How does a small protein get a specific grip on a greasy surface? Our site, on the SIS domain of glutamine--fructose-6-phosphate aminotransferase from Shouchella clausii, is largely helical and hydrophobic, and oily side chains can meet in many orientations. Every structure and binding effect we discuss is computed, and none is measured.

Here is the target: IARDYLSVTRNAFFIGRTADYFVALEGALKLKEISYIQAEGFAGGELKHGTIALIEDGTPVIALATQEHVNLSIRGNVQEVASRGAATAIISMEGLDQEGDAVVLPRVHELLTPLVSVIPTQLIAYYAALHRGCDVDKP

And here is the starting 89-residue minibinder, for which no binding pose is reliably predicted: SELMRLVVELFRLTQRQNRAYSRLYEVLRKGHRSAADEREIARLYREIRRIVDQQWATARRIAAVAERLPGEEEIREAIELFIDMMRNQ

Each trial modifies the best design so far, which we call the template.

## Trial 1: Y25F, I62A, E72D, R76E

This variant looks, in prediction, like a slightly better binder than the start, and becomes the template. A pose emerges, with binder F25 against target A129 and L130, and D72 against target L111. Binder A62 and E76 only graze the surface. Losing the hydroxyl at 25 may suit that nonpolar patch, but the four substitutions share the credit.

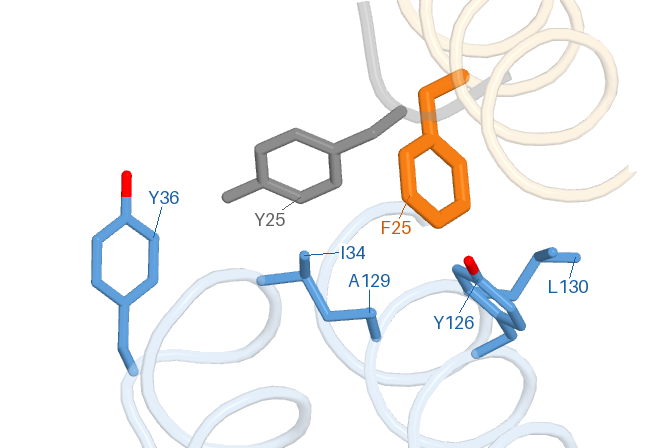
Y25F beside target A129 and L130, with the old side chain gray, the new one orange and target residues blue. Each close-up shows one of several predicted models, with close polar atoms joined by dashes; the text counts only contacts that most of the models share.

## Trial 2: V8I, F25Y, I75L

We drop this variant, which is predicted to bind worse. The pose becomes uncertain. Binder V8 has no stable contact to lose, so suspicion falls on the restored hydroxyl at 25 and on reshaping I75, which rests on target L111 and L112.

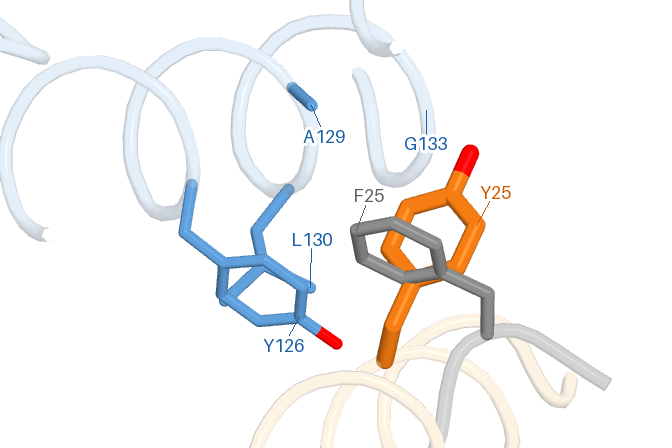
F25Y near target Y126, A129 and L130.

## Trial 3: V7F, N18V, F25A

These substitutions reduce predicted affinity. All alter helix 1 contacts, and no clear pose survives. Phenylalanine may crowd target L115, valine cannot keep N18's hydrogen bond to target Y126, and alanine removes the ring covering target A129 and L130.

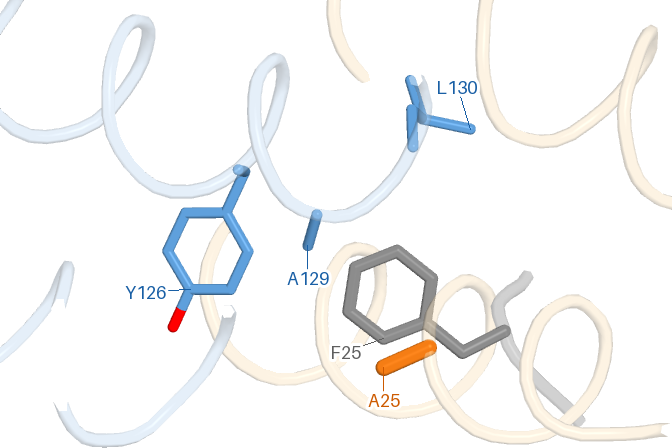
F25A with target Y126, A129 and L130.

## Trial 4: T14V, Q55E, W56M

The modelled variant looks like a worse binder than the template. Its placement is unresolved. In the template, Q55 meets target I119 and W56 spreads across target L105, P106, V116, I119 and P120. Adding charge or removing a ring here could each be costly.

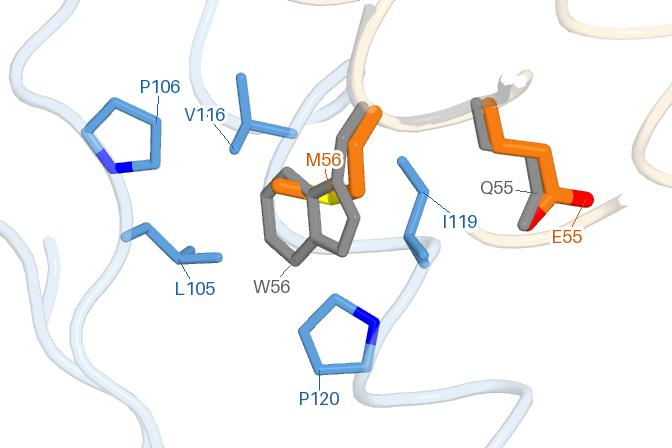
W56M and Q55E near target P106, V116 and I119.

## Trial 5: Y21M

Y21M is one to discard, with weaker predicted binding. The binder's tyrosine lies against target Y126 and L130, whereas methionine gives no dependable pose. A flexible chain may be a poor stand-in for that firm packing surface.

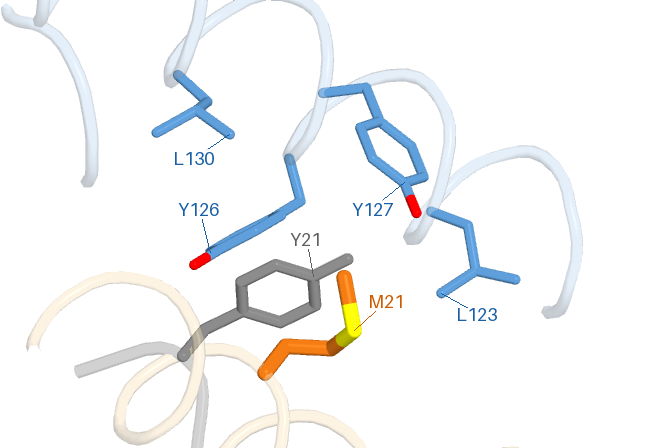
Y21M beside target Y126 and L130.

## Trial 6: I79L

The I79L substitution lowers computed affinity. Binder I79, on helix 3, sits against target P114 and L115, and leucine leaves the pose in doubt. Since these side chains are isomers, shape probably matters here beyond hydrophobicity.

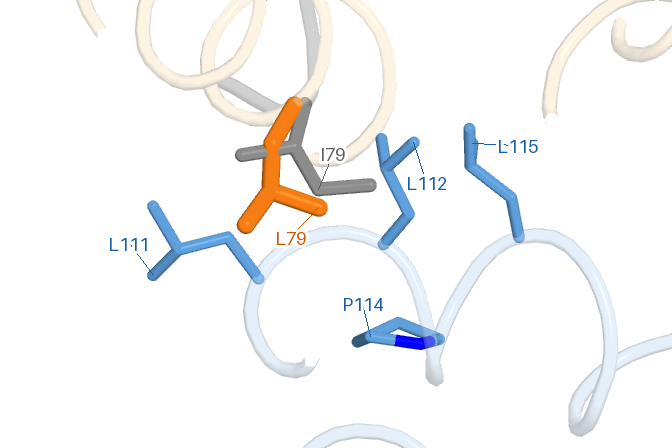
I79L facing target P114 and L115.

## Trial 7: Q17A, W56I, I79L

In prediction, this variant looks weaker than the template. It repeats the unfavorable I79L, trims Q17 where it meets target Y126, and removes the broad ring at 56. With no settled pose, we cannot apportion the damage.

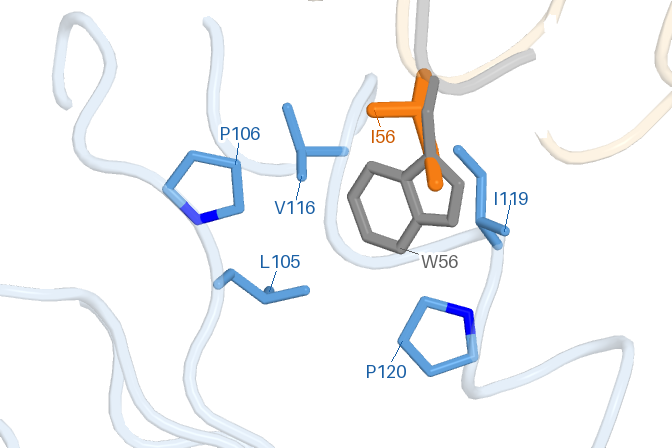
W56I among target L105, P106, V116 and I119.

## Trial 8: L10H

L10H is a keeper, predicted to bind far better, and gives us a new template. Leucine simply touches target L115. Histidine keeps that packing and adds a hydrogen bond to the same residue's backbone. Hydrogen bonds are directional, so this one plausibly fixes helix 1 in place on an oily surface.

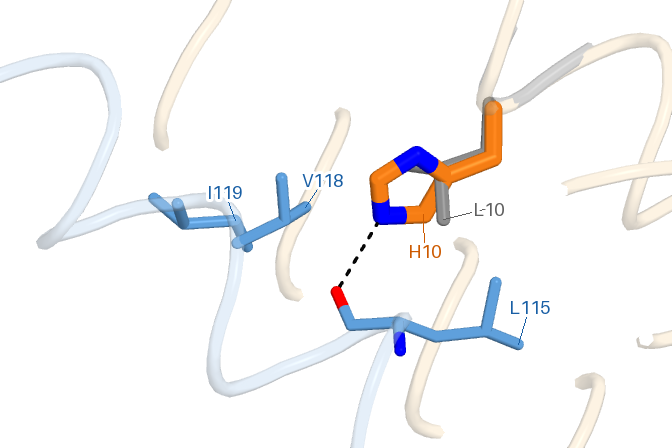
L10H beside target L115, V118 and I119.

## Trial 9: R29H, W56T, I75L, I79A

These substitutions sharply reduce predicted affinity. The binder gives up the arginine that forms a salt bridge with target D137, shrinks hydrophobic residues 56 and 79, and reshapes 75. No convincing pose remains, perhaps because all three helices are disturbed.

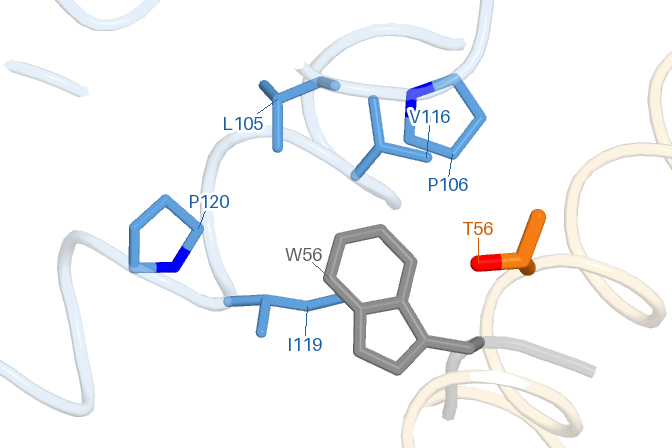
W56T among target L105, P106, V116 and I119.

## Trial 10: R29S, G71D, F82W

As modelled, this variant looks like a poorer binder. W82 keeps phenylalanine's contacts with target L115 and V118 and adds F22 and P114, but S29 loses the salt bridge to target D137. That loss may outweigh the extra packing. Binder loop residue 71 makes no lasting contact either way.

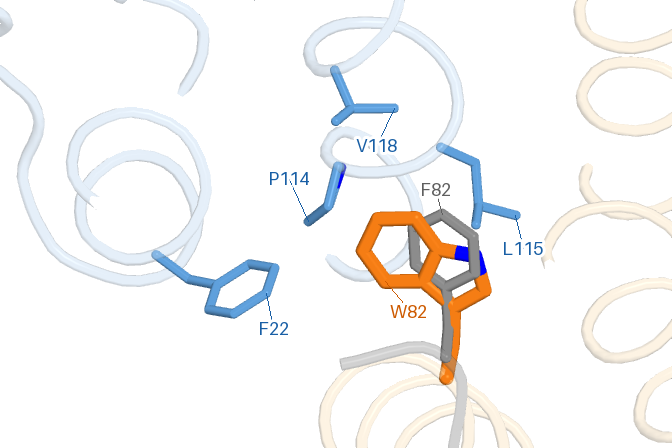
F82W with target F22, P114, L115 and V118.

## Trial 11: Y21I, F82W, I83M

The prediction is no gain, no loss, so the template stays. Binder I21 keeps target Y126 but trades L123 and L130 for Q122. W82 again reaches further, while M83 still meets target F22. Gains and losses may cancel.

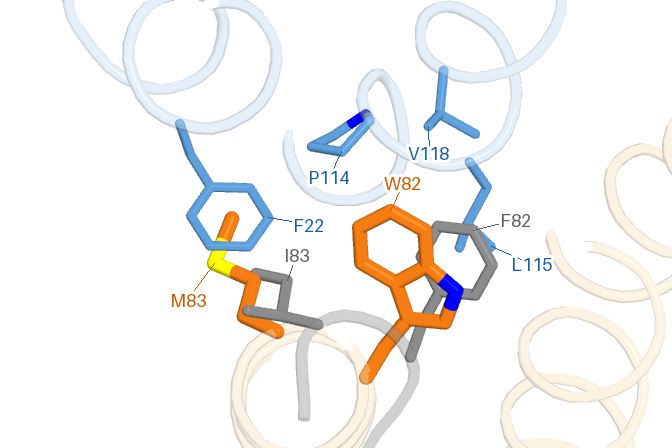
F82W and I83M near target F22, P114 and V118.

## Trial 12: W56M, I75P, I79L, F82W

These substitutions weaken expected affinity. Despite W82's wider reach, binder residue 56 loses target L105, 75 loses target L112, and 79 loses target L115. Proline may also strain helix 3, where D72's hydrogen bond to target H109 disappears.

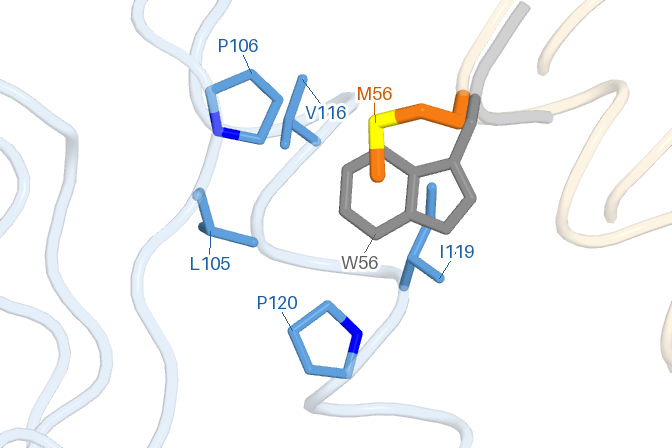
W56M near target L105, P106, V116 and I119.

## Trial 13: L28S

The L28S variant looks neither better nor worse in prediction, and we keep the template. Leucine and serine both merely brush target L130, suggesting that this binder position is peripheral.

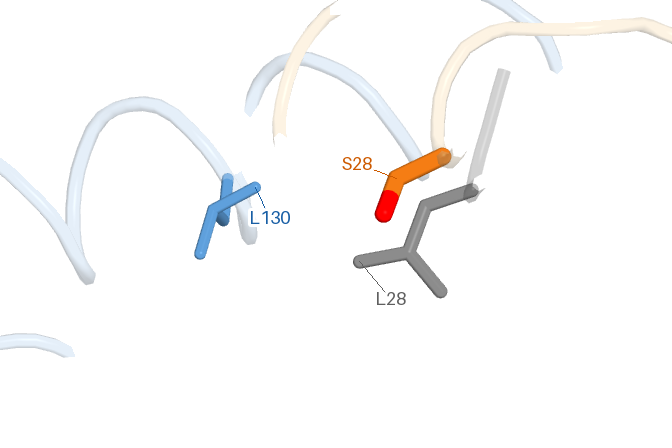
L28S beside target L130.

## Trial 14: H10F, Y21I, W56I, A59I

We set this variant aside, as it is predicted to bind far worse. Binder F10 still touches target L115 but cannot hydrogen-bond to it, and I56 scarcely reaches target I119. Fresh packing by I21 and I59 apparently cannot compensate.

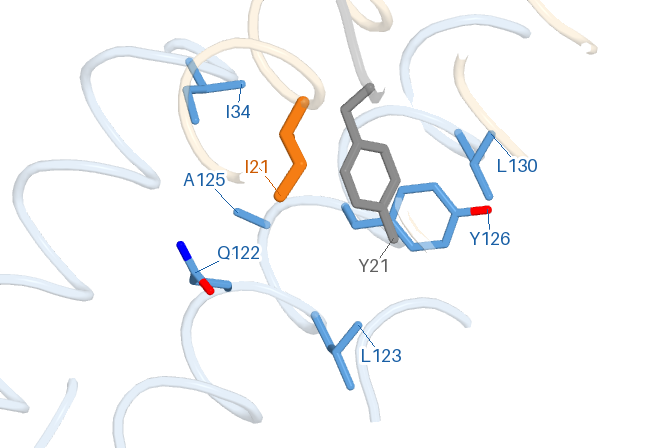
Y21I with target I34, Q122 and Y126.

## Trial 15: W56M

Alone, W56M greatly reduces predicted affinity. Methionine retains target P106, V116 and I119 but misses L105, while binder Y21 and L24 slip off target L130. A broad ring may help seat the whole binder. The contacts do not clearly explain why trial 12, which includes this substitution, suffers less.

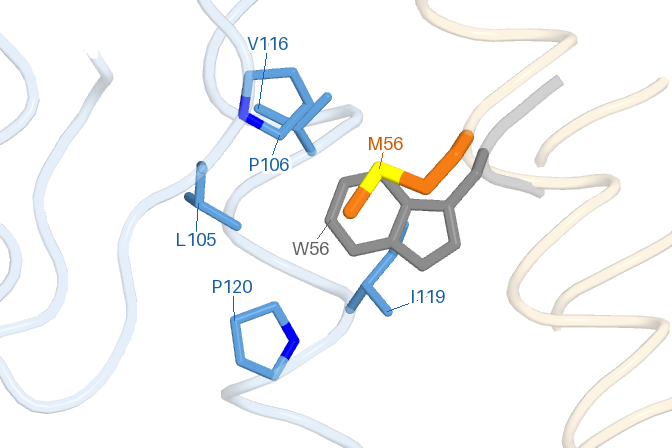
W56M facing target L105, P106, V116 and I119.

## Trial 16: W56F, A63N, I83K

This variant looks like a better binder in prediction, and becomes the template. F56 preserves tryptophan's contacts, including target L105. N63 stays against target V108 and adds a hydrogen bond to the backbone of target H109. K83, like isoleucine, leans on target F22, presumably through its hydrocarbon stem. The new bond is an appealing explanation, but nothing isolates it.

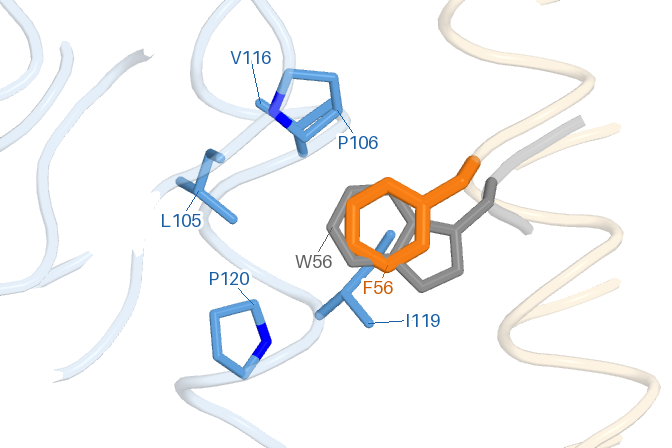
W56F among target L105, P106, V116 and I119.

## Trial 17: N18E, I79M, K83E

No gain and no loss is predicted, so the template stands. Binder residue 18 exchanges its hydrogen bond to target Y126 for a salt bridge with target K30, possibly an even trade. M79 and E83 keep their predecessors' packing partners.

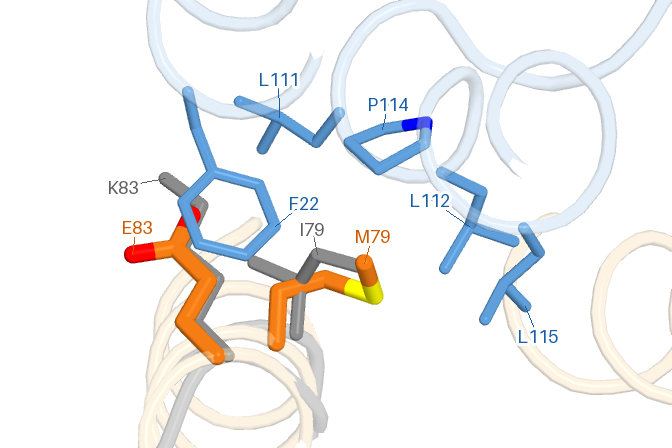
I79M and K83E near target F22, L112, P114 and L115.

## What the predictions favor

The best design comes from trial 16 and carries L10H, Y25F, W56F, I62A, A63N, E72D, R76E and I83K. It is predicted to bind far better than the start, though confidence in its interface is moderate.

Its sequence is: SELMRLVVEHFRLTQRQNRAYSRLFEVLRKGHRSAADEREIARLYREIRRIVDQQFATARRANAVAERLPGDEEIEEAIELFKDMMRNQ

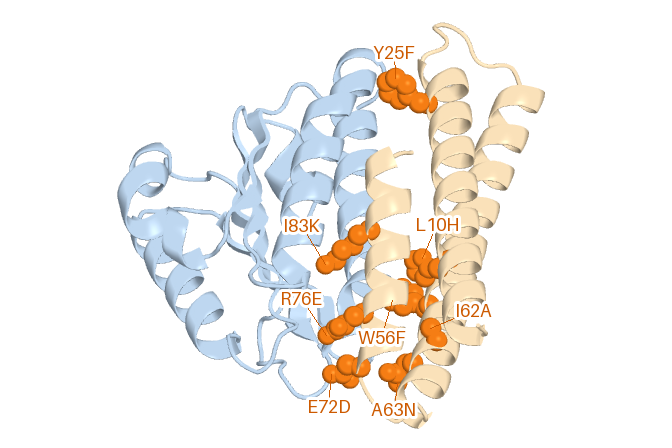
The final complex, with the target pale blue, the binder pale orange and side chains that differ from the start as orange spheres.

The predictions favor hydrophobic packing held in register by hydrogen bonds. The clearest evidence supports histidine at binder position 10, bonding to the backbone of target L115, and an aromatic ring at 56, spanning target L105, P106, V116 and I119. Binder Y21 and I79 each beat the replacement tested alone, although I21 and M79 are tolerated in combinations.

Grouped substitutions lend weaker support to binder F25 and I75 for packing, N63 for a backbone hydrogen bond, and R29 for a salt bridge. Positions 28 and 83 appear forgiving. What the predictions advise against is a nonaromatic residue at 56, methionine at 21, leucine at 79, and a purely greasy side chain at 10.